# Fitting a nanobody to a carboxymuconolactone decarboxylase family protein

Let's begin with the surface our binder covers: a patch built mostly from helices, with a few loop residues, where aromatic and aliphatic side chains mix with charges of both signs. It belongs to our target, a carboxymuconolactone decarboxylase family protein from Halobacteriales.

Here is the target: MARVPYLDGDDVPEEYGAVFERSRSGATHLFGALANDPPVLDAFVSFARVLWAECGLDEAERELVVLTVARQTHADYEWHQHVPLALDAGLSEADIRLVREGRYDDLDPRREALAGYAAAVSAATVDDALYRALAERVDDRTVVGVTMLAATYTGLARFLDALAIGPEESFVGWGLDRLGGDDDPADDPAPGDIPK

And here is the starting binder, a nanobody: QVQLVESGGGMVQPGGSLRLSCAASGFNVWYSVVSWVRRAPGKGPEWVSSIRGDGGTTSYADSVEGRFTISRDNAKNTLYLQMNSLKPEDTALYYCARIRKNEWEERIYWGQGTQVTVSS

Co-folded model of the target and the binder:
């Protein structure tokens, strides 16, 4: 199904094997696809680690931005991966539901500014009003960090889609429908349940 | 600020029981992957048990299966390890840990540990 093979650490030159050791969940499909170009894999993972740590957002805010982009791009895999991370980071179930539904104006003002801006980065529709709403709440370093985080996850969503990269066979999605469906909290729905 | 504080360790005779506690702050144990890990004298860390944020799936090392029970109290934001039928081999410094893993990195947040000593 994927348009490139999923490679692992045994398939790359020895000098690039360390990136697989640092990621430690075993080879993901994303890493496996990127490993067809080992220097790009190594540079991208290094970049993404720094971006995650230094974008100027706290853990809940980073997850809010990622979920917003996943919603905008219909990136079901990233959505299901990040819902539990967002909950663990302290983002509320209510706020996650608002993001799922695209109701950013129902978030508190700081989160509204972050999500609205991130959604617009993903859609290429940022305007002066969205920029100002963010810039009055965060410094320039954080404006750059949010912009780059949203742009990077938009690019990842398109990379995964373009190469038909599906979830791992062992992938266990954490279903957003559990947040919207009150009757069956124990079941995880299949990927693809993000509404438009 | 993530913080984990273990308590409940002590000295106990073989066959005895102890219940360890881990008071968590700065995150919600209900949604997290949290674990007990132990470090015996002169040895590296050994994973003991985990409870997951997916509704509470538990897992155990073979060496403690059937004797230890991991649990949590969401109202108190506290993780527990009930240790029964203790053996001298269970002597160790016991840590609780919060594990947070995404595409790029794995971070493990540790407590300071609580000592368990099993001796006759």
């Amino acid at each position: 199904m994927a348009r490139v093979p999923y490679l692992d650490g045994d398939d790359v030159p020895e000098e690039y094997g360390a990136v697989f050791e640092r990621s430690r969940s075993g080879a993901t499909h994303l890493f496996g696809a990127l490993a067809n170009d080992p220097p790009v894999l190594d540079a991208f993972v290094s970049f993404a680690r720094v971006l995650w740590a230094e974008c100027g957002l706290d853990e809940a805010e980073r997850e809010l931005v990622v979920l917003t982009v996943a919603r905008q791009t219909h990136a079901d895999y990233e959505w299901h991966q990040h819902v539990p991370l967002a909950l663990d980071a302290g983002l509320s179930e209510a706020d996650i539901r608002l993001v799922r539904e695209g109701r950013y104006d129902d978030l508190d003002p700081r989160r509204e500014a972050l999500a609205g801006y991130a959604a617009a980065v993903s859609a290429a529709t940022v305007d002066d009003a969205l920029y100002r709403a963010l810039a009055e709440r965060v410094d320039d370093r954080t404006v750059v960090g949010v912009t780059m985080l949203a742009a990077t996850y938009t690019g990842l969503a398109r990379f995964l889609d373009a190469l038909a990269i599906g979830p791992e066979e062992s992938f266990v999605g954490w279903g957003l429908d559990r947040l919207g469906g009150d009757d069956d909290p124990a079941d995880d729905p299949a990927p693809g349940d993000i509404p438009k | 600020q993530v913080q984990l504080v273990e308590s409940g360790g002590g000295m106990v005779q073989p066959g005895g029981s102890l219940r360890l506690s881990c008071a968590a702050s700065g995150f919600n144990v209900w949604y997290s992957v949290v674990s007990w890990v132990r470090r015996a004298p002169g040895k590296g860390p050994e994973w003991v048990s985990s409870i997951r944020g997916d509704g509470g799936t538990t897992s155990y090392a073979d060496s403690v299966e059937g004797r230890f029970t991991i649990s949590r109290d969401n109202a108190k934001n506290t993780l527990y390890l009930q240790m029964n039928s203790l053996k001298p081999e269970d002597t160790a410094l016991y840590y609780c840990a919060r594990i947070r893993k995404n595409e790029w990195e794995e971070r493990i947040y540790w407590g300071q540990g609580t000592q368990v000593t099993v001796s006759s």

Numbering runs sequentially along each chain, with no antibody scheme. All the structures and effects on binding come from computational prediction rather than laboratory measurement. We compare each candidate with the reference, meaning the best design so far, initially the starting nanobody.

## 1. Y31W

Incorporating Y31W, in CDR1, is predicted to reduce affinity. The tyrosine rests against target L87 and hydrogen-bonds to target E93. Tryptophan keeps the L87 contact and reaches the target's D88 and W174, but gives up the hydrogen bond. The extra packing apparently fails to repay that loss, and we keep tyrosine.

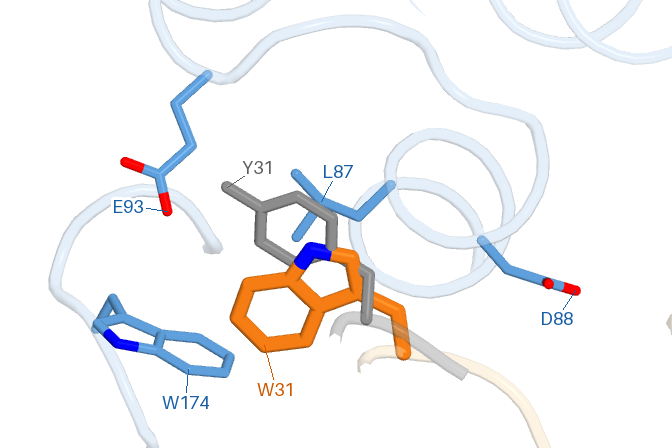
Y31W beside target L87, D88, E93 and W174, with the old side chain gray, the new one orange and target residues blue. In every panel, a dashed line is a polar contact in that particular model; a bond that most other predictions lack is treated as absent in the text.

## 2. V33N

The V33N variant is modelled to engage the target more strongly than the reference does. This CDR1 valine has no consistent partner, whereas asparagine lies against target D187. Binder N28 also gains a backbone-to-backbone hydrogen bond with target D88, although binder R98 loses its bond to that backbone and binder K101 comes near the similarly charged target R24. Perhaps CDR1 sits better overall. We carry V33N forward.

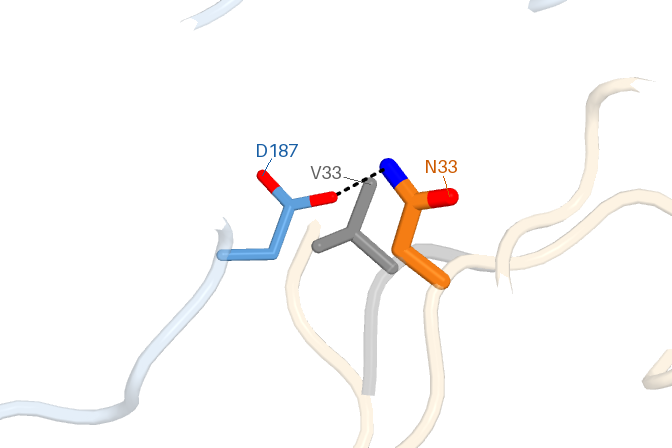
V33N with target D187.

## 3. R52T and E106K

Introducing R52T and E106K into the binder sharply lowers its predicted affinity. In the reference, R52 in CDR2 skims the target's acidic tail at D182, D184, P185 and D187, while E106 in CDR3 brushes target R24. Both edits could spoil a charge match, but the candidate cannot be placed reliably on the target, and we cannot divide the blame. Neither edit stays.

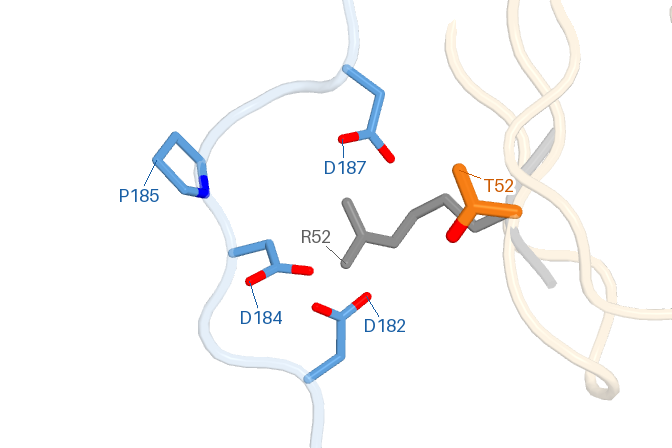
R52T, laid onto the earlier design's pose, with target D182, D184, P185 and D187.

## 4. D54L

For the D54L variant, computed affinity holds roughly steady. The CDR2 aspartate only grazes target L179 and D182; leucine settles against target P84 and W174. The binder repositions, bringing its N102 against target W52 and its E106 against target R24, while its W110 leaves target P195. These changes may simply cancel, and the reference stands.

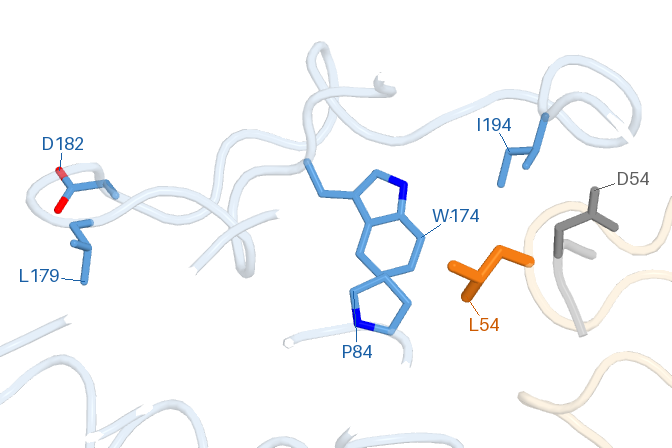
D54L with target P84, W174, L179, D182 and I194.

## 5. F27Y and Y109L

The short version for F27Y with Y109L: we expect worse binding. At CDR1 position 27, either ring makes only glancing contact with target D88. In CDR3, leucine cannot make the hydrogen bond that Y109 offers target E59, and the binder moves. That missing bond is a plausible cause, though the edits are not tested separately. We leave both behind.

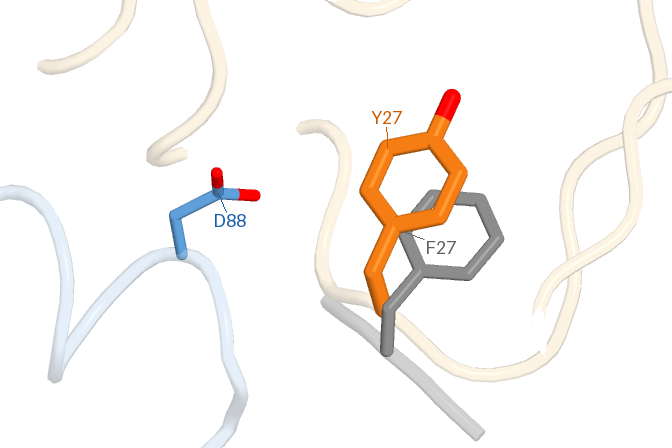
F27Y with target D88.

## 6. N102M

If the binder takes on N102M, its complex with the target is predicted to form less readily. The backbone of this CDR3 asparagine hydrogen-bonds to target S25. With methionine, the binder sits differently and the bond disappears, leaving faint contact with target S23 and S25. A longer, nonpolar side chain may unsettle the loop, so N102 stays.

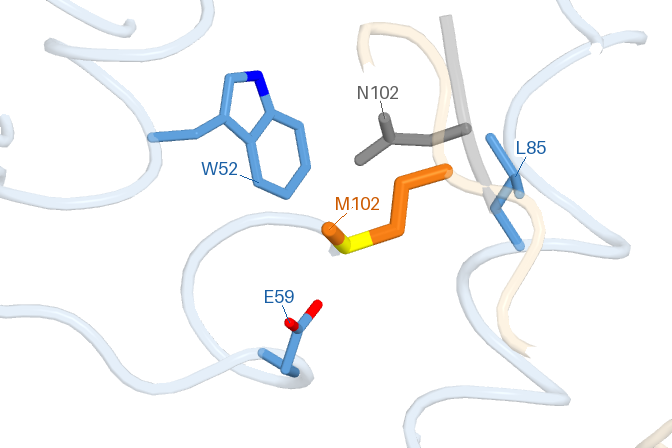
N102M with target W52, E59 and L85.

## 7. D54V

Incorporating D54V is expected to leave affinity about where it is. Valine trades the aspartate's light contact with target L179 and D182 for an equally light one with target P84. Taken with leucine, this suggests that a hydrophobic side chain here is tolerated but adds little. We keep the aspartate.

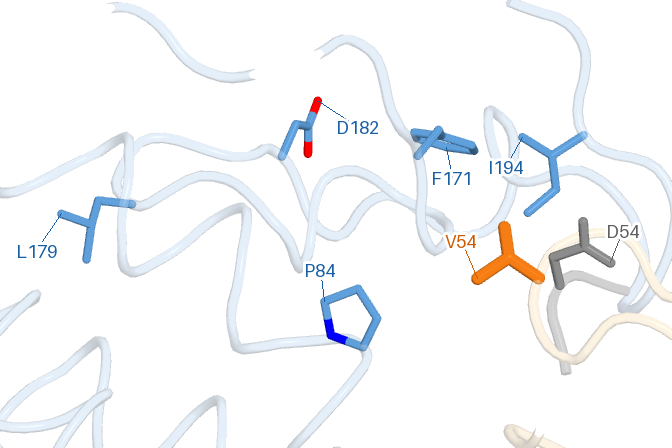
D54V with target P84, F171, L179, D182 and I194.

## 8. R98N

The R98N variant engages the target far less strongly than the reference in the prediction. This CDR3 arginine forms salt bridges with target E59 and D88, and the short, neutral asparagine holds neither. As the binder shifts, its R100 also loses a salt bridge to target E63 and a hydrogen bond to the backbone of target L85. R98 looks like an anchor, and we retain it.

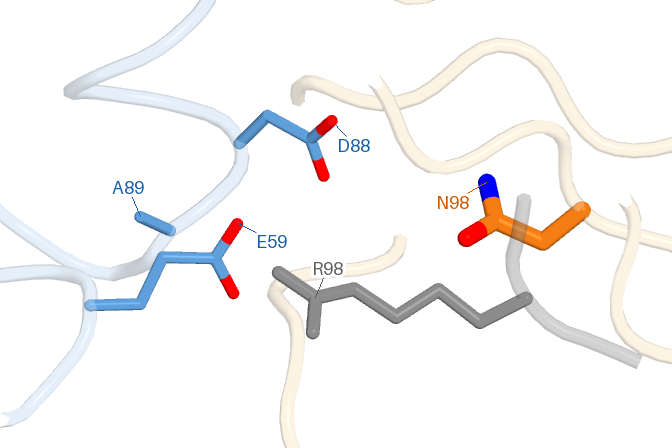
R98N with target E59, D88 and A89.

## 9. Y31I and D54E

Introducing Y31I and D54E lowers the binder's modelled affinity. Isoleucine preserves the tyrosine's packing against target L87, D88 and L179 but cannot hydrogen-bond to target E93. Glutamate at 54 bonds to the backbone of target L179, and further contacts appear with target L87 and W52, yet we still discard the pair. Both replacements of Y31 lose the E93 bond, which suggests the hydroxyl matters, although D54E could contribute here.

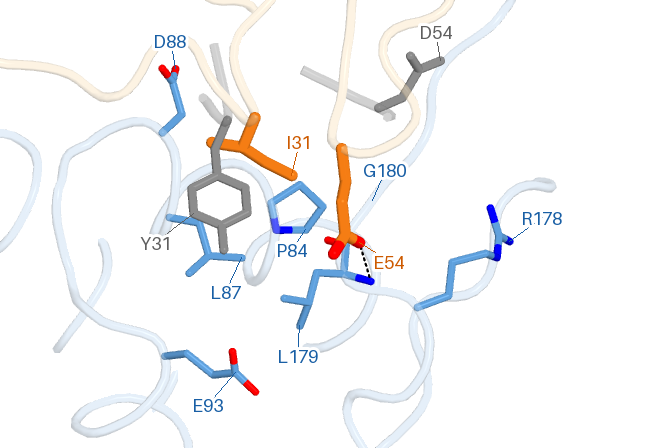
Y31I and D54E with target residues including L87, D88, E93 and L179.

## 10. S32G and R52E

For the variant with S32G and R52E, predicted affinity is essentially unchanged. Glycine gives up the CDR1 serine's hydrogen bond to target D88, glutamate loses the arginine's loose association with the target's tail, and the binder resettles. The contacts don't explain why this costs so little. Both positions may be tolerant, or the edits may offset each other. Neither is carried forward.

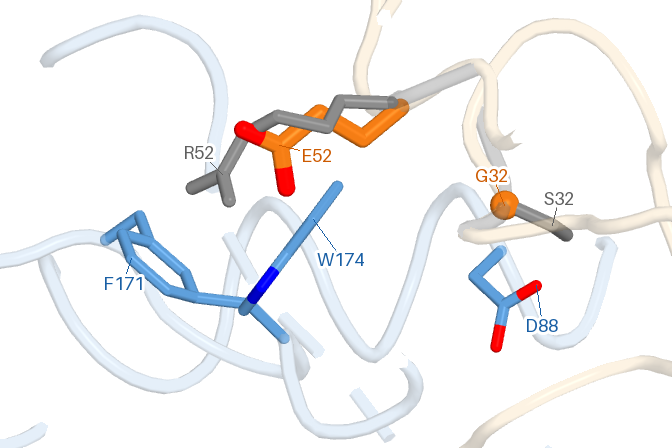
S32G and R52E, with the old binder laid onto the new pose, beside target D88, F171 and W174.

## 11. R100H

The short version for R100H: we expect better binding. This CDR3 arginine makes salt bridges with target E59, E63 and D88, while histidine offers just a hydrogen bond to D88, so the local contacts don't explain the gain. The neighbours might: binder K101 now meets target S23 and escapes the positive charge of target R24, and binder N102 leans on target L85. This candidate becomes the reference.

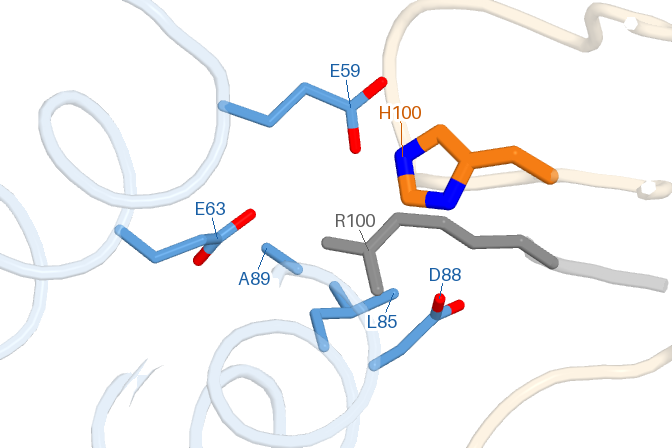
R100H with target E59, E63, L85, D88 and A89.

## 12. F27R

If the binder takes on F27R, the modelled complex forms far less readily. Phenylalanine sits at the fringe of target D88, A89 and G90. Arginine presses against A89, but the binder is displaced: its N28 loses the backbone bond with target D88, and its K101 leaves target S23. An aromatic ring here may support the shape of CDR1, and we keep F27.

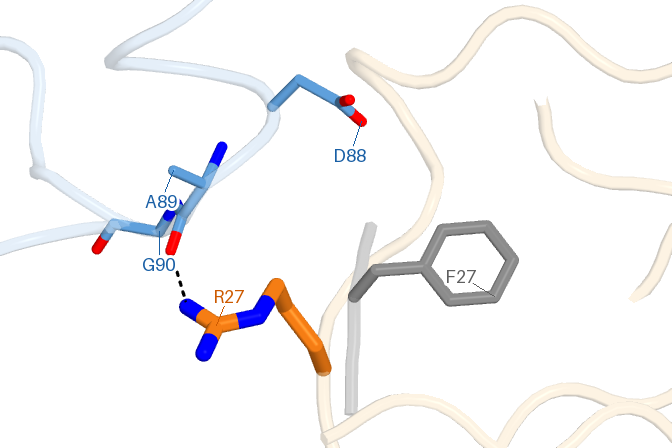
F27R, with the old binder laid onto the new pose, beside target D88, A89 and G90.

## 13. K101D and N102D

Incorporating K101D and N102D is predicted to boost affinity. Lysine merely lies against target S23 and R24. With the binder reseated, D101 hydrogen-bonds to the target's S23 and S25 side chains and its R24 and S25 backbone. Binder position 102 exchanges contact with target L85 for packing and a hydrogen bond with target W52. Carboxylates plausibly suit these hydrogen-bond donors, but the credit belongs to the pair, and both enter the reference.

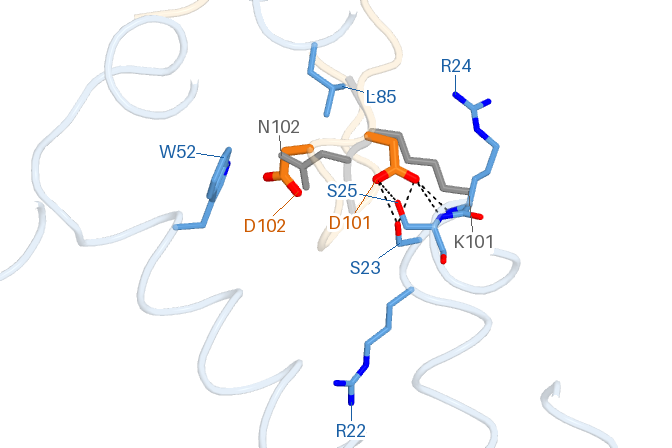
K101D and N102D with target R22, S23, R24, S25, W52 and L85.

## 14. R98Y

The R98Y variant is computed to engage the target far less strongly than the reference does. Tyrosine touches and hydrogen-bonds to target D88, but both salt bridges vanish. In the altered pose, binder H100 switches from target D88 to E59, and binder D102 ends up near that same acid. Two very different neutral replacements now point to a need for positive charge, so R98 stays.

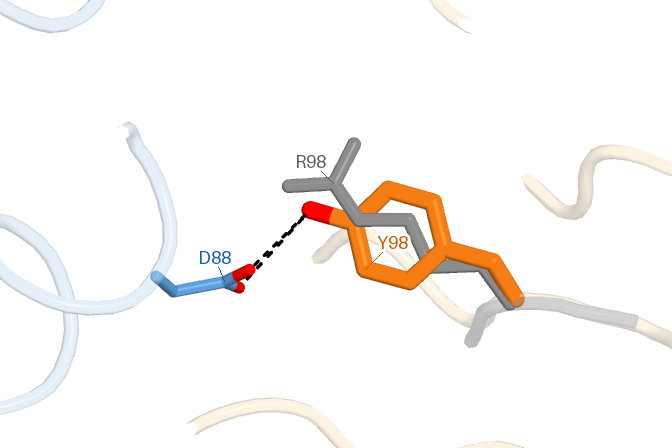
R98Y, with the old binder laid onto the new pose, beside target D88.

## 15. D101G

Introducing D101G greatly lowers the binder's expected affinity. The hydrogen bonds to target S23, R24 and S25 all go, and glycine is left just brushing target L85. Binder Y31 also loses contact with target D88. We infer that the aspartate's network matters, though glycine may also loosen the loop. We keep D101.

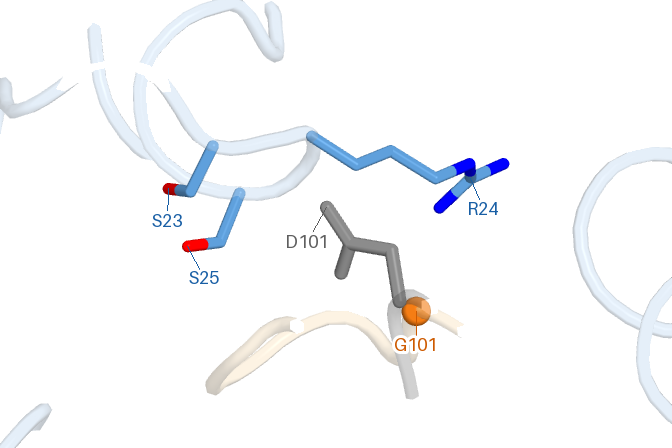
D101G with target S23, R24 and S25.

## 16. E103P and E105L

For the variant with E103P and E105L, both in CDR3, predicted affinity declines steeply. E103 hydrogen-bonds to target H82 and Y153 and, through its backbone, to target S25; proline only rests against target H82 and L85. Leucine forfeits the salt bridge between E105 and target R49. The binder moves, and its D101 lets go of target S25. Lost polar contacts probably account for the drop, but either edit could dominate, and we take neither.

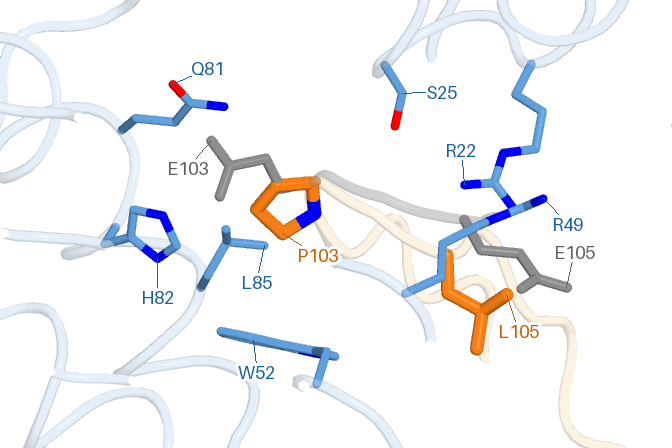
E103P and E105L with target residues including S25, R49, H82 and L85.

## What this target wants from a binder

The best design overall is candidate 13, carrying V33N, R100H, K101D and N102D. It is predicted to bind far better than the start, with a confidently modelled interface.

Here is its sequence: QVQLVESGGGMVQPGGSLRLSCAASGFNVWYSNVSWVRRAPGKGPEWVSSIRGDGGTTSYADSVEGRFTISRDNAKNTLYLQMNSLKPEDTALYYCARIHDDEWEERIYWGQGTQVTVSS

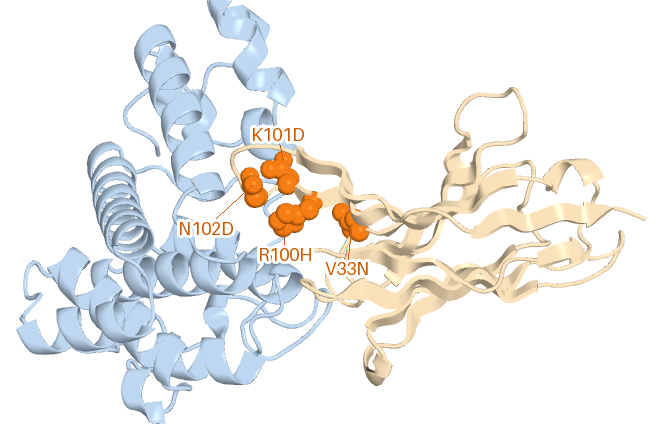
The whole final complex, with the target pale blue, the binder pale orange and side chains that differ from the start as orange spheres.

The predictions favor a CDR3 that matches the target's chemistry patch by patch. They favor arginine at 98 for target E59 and D88, histidine over arginine at 100, and aspartates at 101 and 102 for the target's S23 to S25 stretch and W52. Glutamates at 103 and 105, tested only together, serve target H82, Y153 and R49. Binder W104 nestles among the target's F31, F44, V45, A48, R49, W52, Y153 and L156, which suggests a place for a large aromatic, although no candidate edits it.

In CDR1, the predictions favor phenylalanine at 27, asparagine at 33, and tyrosine at 31 to combine packing against target L87 with a hydrogen bond to target E93. CDR2 seems more peripheral, with no predicted gain from hydrophobic side chains at 54.

As for what to avoid, the predictions argue most strongly against neutralizing binder position 98, stripping the side chain from 101, putting arginine at 27, replacing the glutamates at 103 and 105 together with nonpolar residues, and combining R52T with E106K.